A nanobody against a Streptomyces peptidase inhibitor

The surface this nanobody covered was made mostly of loops, with small greasy side chains, exposed backbone and a few charged and aromatic residues. It belonged to a Streptomyces protein of peptidase inhibitor family I36.

Target sequence: MTSIKIRTFAVALATIGATTLTASSAQAAQQGYDCDTGYVCFYSGPNGTGTRCAWLVDDPDWQGGNIQCNAFSVPRSIYNMGVAGYPDHIAYYQETDYVNRKGCTAPGQYGNLAGTYSIRSHKWHRSC

Starting nanobody: EVQLVESGGGLVQAGGSLRLSCVASGITFDNIMMAWYRQPPGNERDWVATIVLTVTYYADSVKGRFTVSRDNAKNTLYLQMNSLEPEDTATYYCWDVKRNIWGQGTLVTVSS

Folding the sequences together gives this model.
């Protein structure tokens, strides 16, 4: 059972008290996140800082195959800029080929990752 | 202005095949993420398939029977539907996901 939680900073929102994740790109940019529409972005530092890796599609092995980005293996933050529709959720996994799921984000979600686990693959899904 | 127009729907017997087309019109066509949805009579719109660049995604109910593809030279998205079942009866819509533009739909009726 994988149990990495996404720590989402929706703090800049009217979410104080009854927190829901905000899908606003303006709020994410104010928090320092930068991710193009349609992509999922992972960052080597917290709060959208450090080196950014961005994907438009699934990647069954961050370190092999047609390598899109291998600048780091332990992401510290994430921003899902998937367009609302299917598939628009991102699950990320510690191992290749979508094994050992560590967390999942809905479209518009951003925030710090709760653990320091390596991530080797990610996949777009209809839901978490 | 970009418009999407679906065609190729019609009446078909169960087990049959249809190919739907979705033609985009406009000066610039950037179709990196396109999708097919369907709305069965009296029901909500359901996702069918998505194509991103060359990578395709399918709903479980259509996997192995439907194929999404496109021809960028013709600004056309296709949905090849094989082994059709009565449950596939719906109005089919194409969607330019990045631009949030929908077509007007084409009706597919599958009779038993």
């Amino acid at each position: 059972m994988t149990s990495i939680k996404i720590r989402t900073f929706a703090v800049a929102l009217a979410t104080i008290g009854a927190t829901t994740l905000t899908a606003s790109s303006a709020q994410a940019a104010q928090q320092g996140y930068d991710c193009d529409t349609g992509y999922v972005c992972f960052y080597s530092g917290p709060n959208g800082t450090g080196t950014r890796c961005a994907w438009l599609v699934d990647d069954p092995d961050w370190q092999g195959g047609n390598i899109q980005c291998n600048a780091f293996s332990v992401p510290r933050s994430i921003y899902n800029m998937g367009v609302a529709g299917y598939p628009d959720h991102i699950a990320y996994y510690q191992e290749t080929d979508y094994v050992n799921r560590k967390g999942c984000t809905a479209p518009g979600q951003y925030g710090n990752l709760a653990g320091t686990y390596s991530i080797r693959s990610h996949k777009w899904h209809r839901s978490c | 202005e970009v418009q999407l127009v679906e065609s190729g729907g019609g009446l078909v017997q169960a087990g049959g095949s249809l190919r739907l087309s979705c033609v985009a019109s406009g000066i610039t066509f950037d179709n990196i993420m396109m999708a097919w949805y369907r709305q069965p009579p009296g029901n909500e719109r359901d996702w069918v398939a998505t194509i991103v660049l060359t990578v395709t995604y399918y709903a479980d109910s259509v996997k192995g029977r439907f194929t999404v593809s496109r021809d960028n030279a013709k600004n056309t998205l296709y949905l090849q539907m094989n082994s059709l079942e009565p449950e596939d009866t719906a109005t089919y819509y194409c969607w330019d996901v990045k631009r949030n533009i929908w077509g007007q739909g084409t009706l597919v009726t599958v009779s038993s």

All structures and outcomes here were predicted by computer, and none was checked in the lab. Numbering runs sequentially along each chain, with no antibody scheme.

At the start, the nanobody's Ile32 (CDR1) and Val52, Leu53 and Val55 (CDR2) covered the target's Leu56 and Val57. Framework Trp47 and CDR2's Thr50 held the target's Tyr86 and Pro87, while CDR3's Trp95 and Val97 lay along target residues Val83 to Gly85. Each mutant was compared with the working design, meaning the best so far.

The first mutant, Thr28→Asn + Val55→Gly + Lys98→Arg, ranked far worse, and no reliable pose emerged. Neither Thr28 in CDR1 nor Lys98 in CDR3 had steadily touched the target, but Val55 had rested on its Val57. Glycine removes that side chain and loosens the backbone, making it the likeliest culprit.

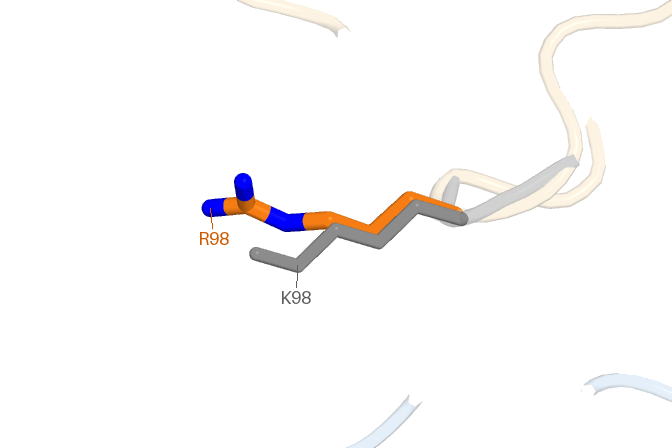
Lys98→Arg on the starting pose, with old side chains gray, new ones orange and target residues blue, though none is near enough to appear here. Throughout, dashed lines are the polar contacts of just the one model drawn; the text counts only contacts that most of the models share.

Tyr57→Lys + Val97→Phe was predicted to be very harmful, leaving the complex without a dependable structure. CDR2's Tyr57 had hydrogen-bonded to the target's Asp58 and packed against Asp58, Pro87 and Trp124. Lysine might pair with the acid but cannot supply a flat ring. Phenylalanine also added bulk where Val97 had met target Val83.

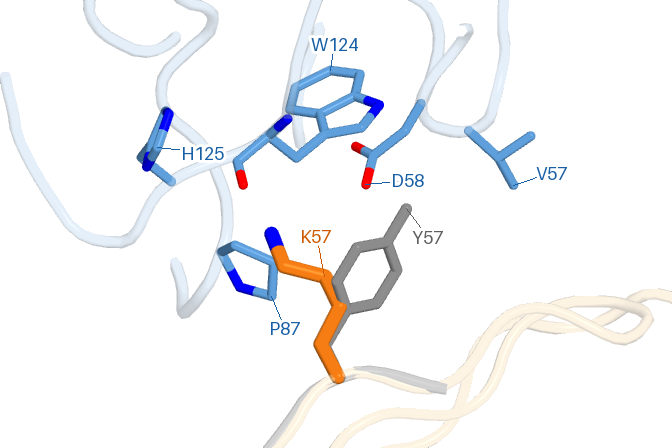
Tyr57→Lys on the starting pose, near target Asp58, Pro87 and Trp124.

Leu53→Tyr + Tyr57→Leu also ranked far worse, with the nanobody's placement uncertain. Leucine kept position 57 hydrophobic but could not reproduce the side-chain hydrogen bond to target Asp58. Meanwhile, a larger ring replaced the leucine touching target Leu56, so either mutation could have mattered.

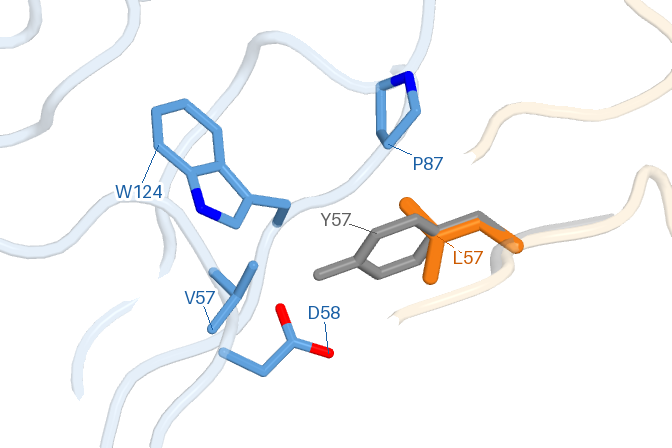
Tyr57→Leu on the starting pose, beside target Asp58, Pro87 and Trp124.

Thr50→Val + Val52→Met + Tyr57→Asp, all in CDR2, was predicted to do great harm and gave no trustworthy pose. Thr50 had hydrogen-bonded to the backbone of target Tyr86, and valine has its shape without its hydroxyl. Methionine lengthened position 52, and Asp57 would have brought negative charge close to the target's Asp58.

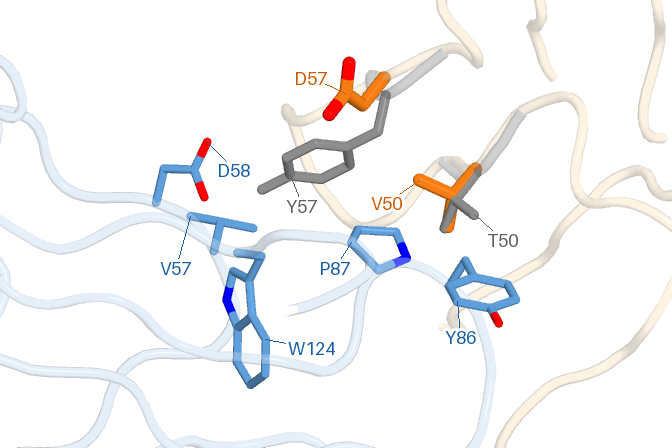
Tyr57→Asp and Thr50→Val on the starting pose, with target Asp58, Tyr86 and Pro87.

Val52→Met + Leu53→Thr ranked worse, again without a settled pose. Both original residues had packed on target Leu56, and Val52 also on Val57. A flexible methionine beside a smaller, polar threonine probably matched this greasy patch less well.

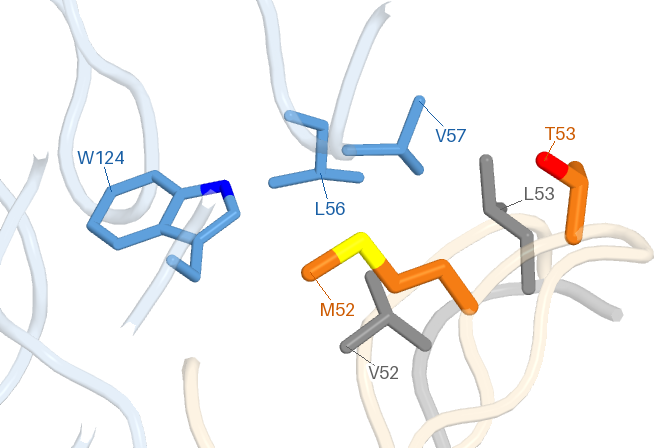
Val52→Met and Leu53→Thr near target Leu56 and Val57.

Val55→Trp + Val97→Tyr ranked far better and became the working design. The pose shifted. Trp55 kept the contact with target Val57 and extended it to Asp58. Tyr97 left target Val83 to pack on Thr37 and Ala84, and hydrogen-bonded to Thr37's backbone. Both rings seemed to reach surface the valines could not, though their shares of the gain could not be separated.

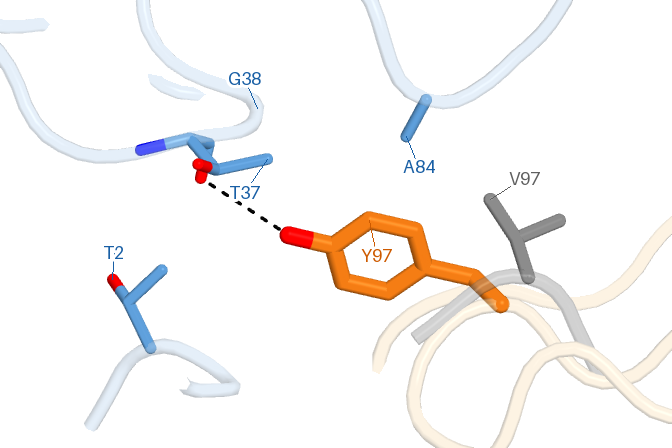
Val97→Tyr near target Thr37 and Ala84, with the old nanobody laid onto the new pose.

Tyr97→Pro + Arg99→Tyr, both in CDR3, was predicted to be strongly harmful. Pro97 touched target Val83 and gave up Thr37 and Ala84, while position 99 made no steady contact before or after. Elsewhere, Thr50 stopped packing on target Pro87 and Tyr57 on target Trp124. Proline's short, rigid ring may have disturbed how the whole nanobody sat.

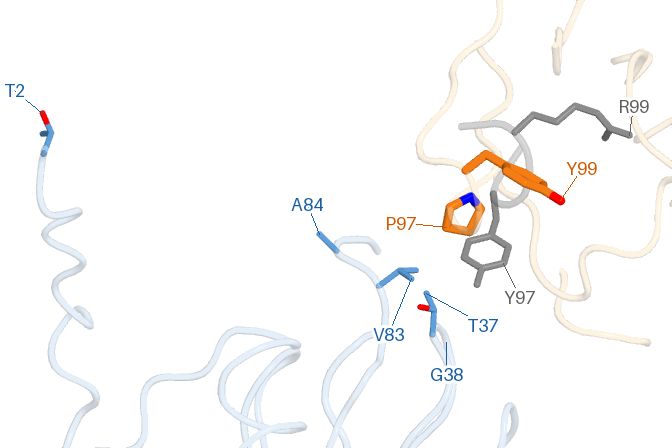
Tyr97→Pro and Arg99→Tyr, with target Thr37, Val83 and Ala84.

Met33→Arg + Val52→Ile + Asn100→Gly was predicted to be harmless but no improvement, and was not kept. CDR1's Met33 had only grazed target Gly85 and Tyr86, whereas arginine hydrogen-bonded to the backbone of Gly85 and Pro87. Ile52 kept valine's partners, and CDR3 position 100 stayed out of steady contact. The contacts did not explain why the new bonds brought no net gain.

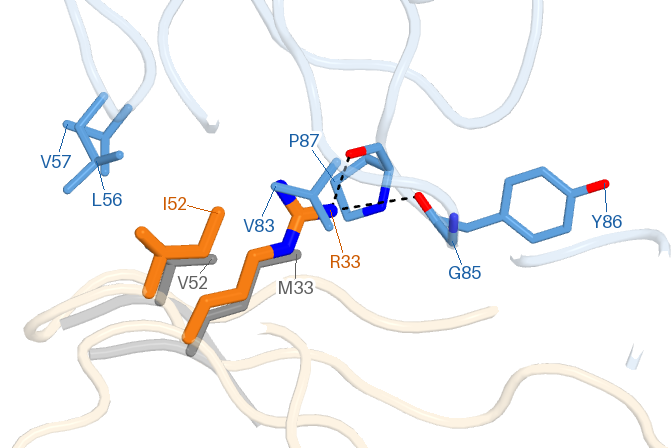
Met33→Arg and Val52→Ile, with target Leu56, Val57, Gly85 and Pro87.

Tyr97→Glu + Asn100→Phe ranked far worse, and the pose became unreliable. Asn100 had no steady partner to lose, so suspicion fell on position 97. There a charged, flexible glutamate replaced the ring that had covered target Thr37 and Ala84.

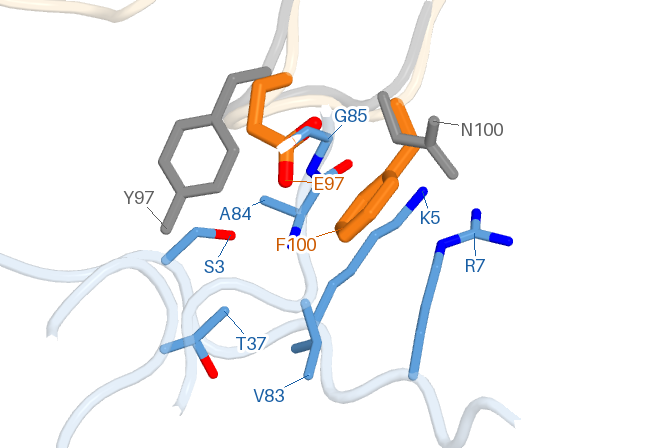
Tyr97→Glu and Asn100→Phe on the working design's pose, with target Thr37 and Ala84.

Val52→Tyr + Arg99→Glu was predicted to be very harmful too, with no clear docking position. Tyrosine may have been too large for the space valine filled against target Leu56 and Val57. Arg99 had no steady contact, though reversing its charge could also have contributed.

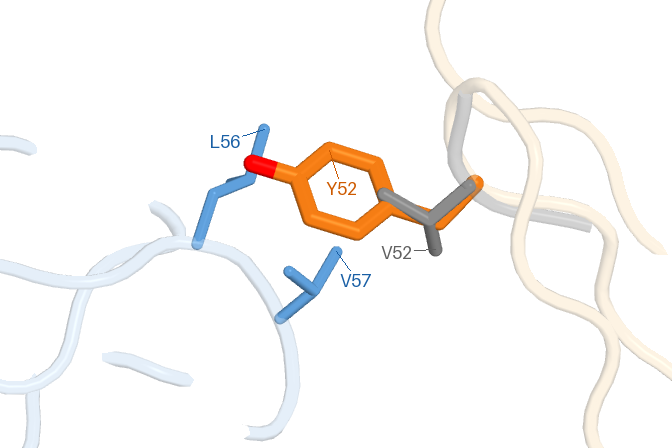
Val52→Tyr on the working design's pose, against target Leu56 and Val57.

Ile32→Met + Arg99→Gly ranked worse. Ile32 by then only brushed target Leu56, and neither new residue made steady contact, although the nanobody's Met33 gained packing on target Val83. These small differences did not account for the decline.

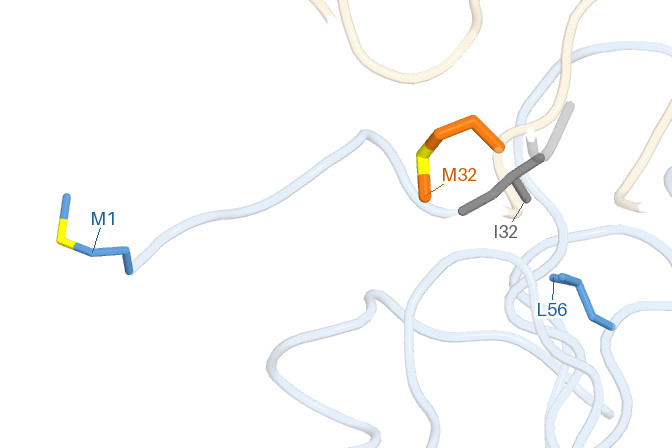
Ile32→Met, with target Met1 and Leu56.

Leu53→Gly + Trp55→Gly + Tyr97→Val ranked far worse and yielded no credible pose. It removed the side chains covering target Leu56, Val57 and Asp58, and shortened the one reaching Thr37. The added glycines probably made CDR2 floppier as well.

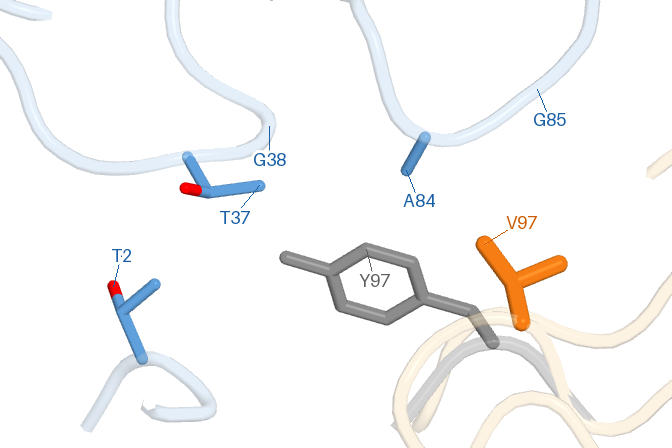
Tyr97→Val on the working design's pose, near target Thr37 and Ala84.

Arg99→Met + Asn100→His was predicted to be harmful. Neither position held the target steadily before or after, yet the pose shifted and the nanobody's framework Tyr37 lost a hydrogen bond to the backbone of target Tyr86. The effect was presumably indirect, perhaps through the shape of CDR3.

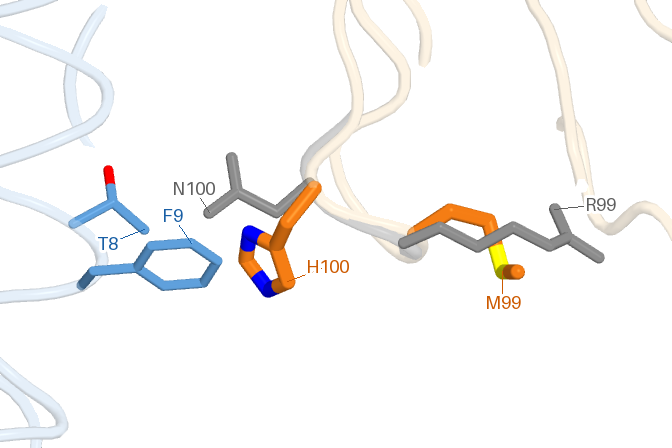
Arg99→Met and Asn100→His, with target Thr8 and Phe9 and the old nanobody laid onto the new pose.

Ile32→Asp + Met33→Arg + Val52→Ile was predicted to be helpful and became the working design. Replacing the barely engaged methionine, Arg33 hydrogen-bonded to the target backbone at Ala84, Gly85, Tyr86 and Pro87 and packed on Ala84. Arginine's fan of hydrogen-bond donors suits exposed carbonyls. Ile52 still covered target Leu56 and Val57, while Asp32 had no steady partner. The same arginine and isoleucine had been neutral alongside Asn100→Gly, so either Asp32 helped indirectly or that glycine had masked a benefit.

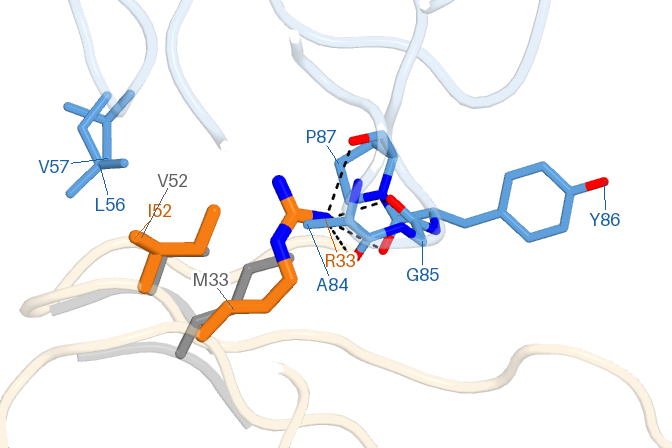
Met33→Arg and Val52→Ile, with target Leu56, Val57 and the Ala84 to Pro87 stretch.

Arg33→Phe + Trp55→Ser ranked far worse, with no stable placement found. Phenylalanine's side chain cannot donate the hydrogen bonds arginine had made to the target loop, and serine offers little of tryptophan's surface to target Val57 and Asp58.

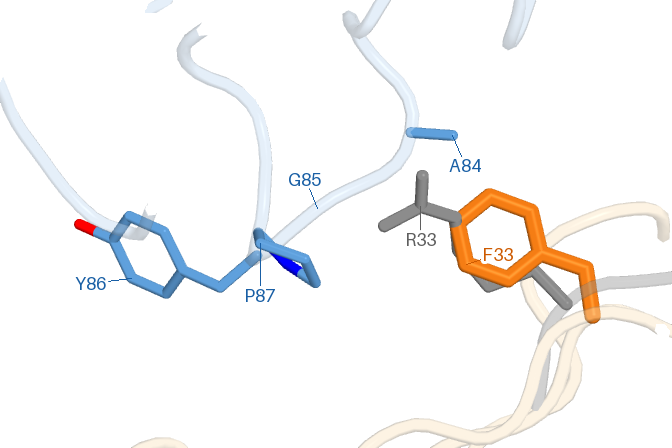
Arg33→Phe on the working design's pose, beside target Ala84, Gly85, Tyr86 and Pro87.

Trp55→Leu + Tyr97→Val was predicted to be strongly harmful. Leu55 kept target Val57 but lost Asp58, and Val97 kept target Ala84 but lost Thr37. Arg33 also let go of target Ala84, and Tyr57 lost a hydrogen bond to the backbone of target Asp58. Hydrophobicity alone seemed insufficient, and the large rings may have helped to seat their neighbors.

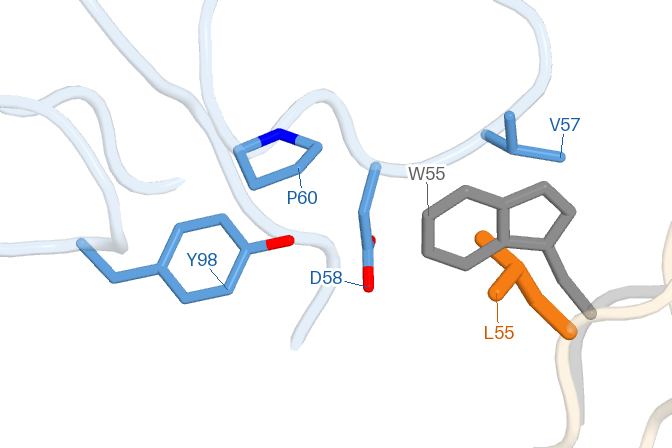
Trp55→Leu, with target Val57, Asp58, Pro60 and Tyr98.

Thr50→Ser + Ile52→Glu + Tyr97→Trp ranked far worse and left the pose in doubt. Serine kept a hydroxyl but lacked a methyl group that may have helped Thr50 pack on target Pro87. Tryptophan enlarged the ring at target Thr37 and Ala84. Glutamate put a charge against target Leu56 and Val57, the most obvious mismatch, though it was not tested alone.

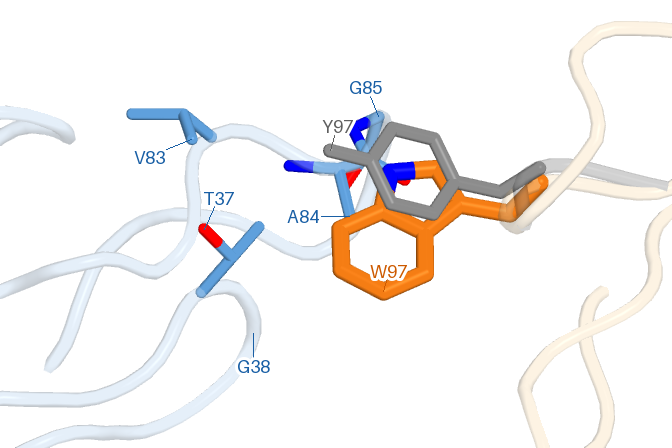
Tyr97→Trp on the working design's pose, near target Thr37, Val83 and Ala84.

The best design overall carried Ile32→Asp + Met33→Arg + Val52→Ile + Val55→Trp + Val97→Tyr. It ranked far better than the start, with moderate confidence in its predicted interface.

Final nanobody: EVQLVESGGGLVQAGGSLRLSCVASGITFDNDRMAWYRQPPGNERDWVATIILTWTYYADSVKGRFTVSRDNAKNTLYLQMNSLEPEDTATYYCWDYKRNIWGQGTLVTVSS

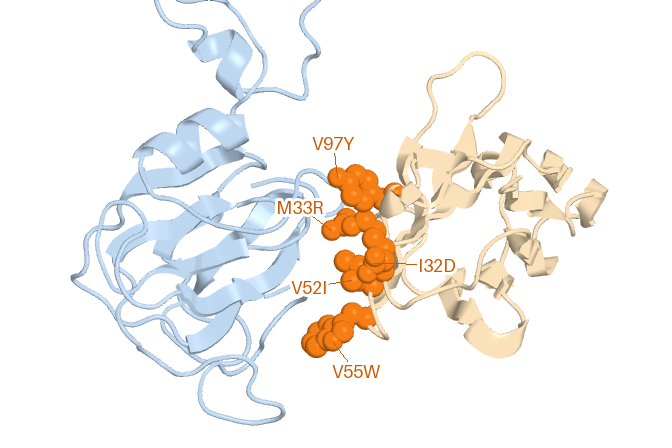
The final complex, with the target pale blue, the nanobody pale orange and the side chains that differ from the start as orange spheres.

For this target, the predictions favored large aromatics at nanobody positions 55 and 97: tryptophan over target Val57 and Asp58, and tyrosine over target Thr37 and Ala84. They favored keeping Tyr57, which combined hydrogen bonds to target Asp58 with packing on Pro87 and Trp124. The target's greasy Leu56 and Val57 were best met by valine or isoleucine at 52 and leucine at 53.

Along the target's Ala84 to Pro87 loop, the favored partners were hydrogen-bond donors, Arg33 and Thr50, backed by packing from Trp47 and Trp95. Framework Asp46 added a salt bridge to target Arg126, although Asp46, Trp47 and Trp95 were never varied.

The predictions argued against small side chains at 55 or 97, replacing Tyr57, and bulk or charge at 52. Mutants that changed Arg99 also all fared worse, despite its lack of steady contact. Because every mutant combined mutations, these preferences remained inferences from their combined effects.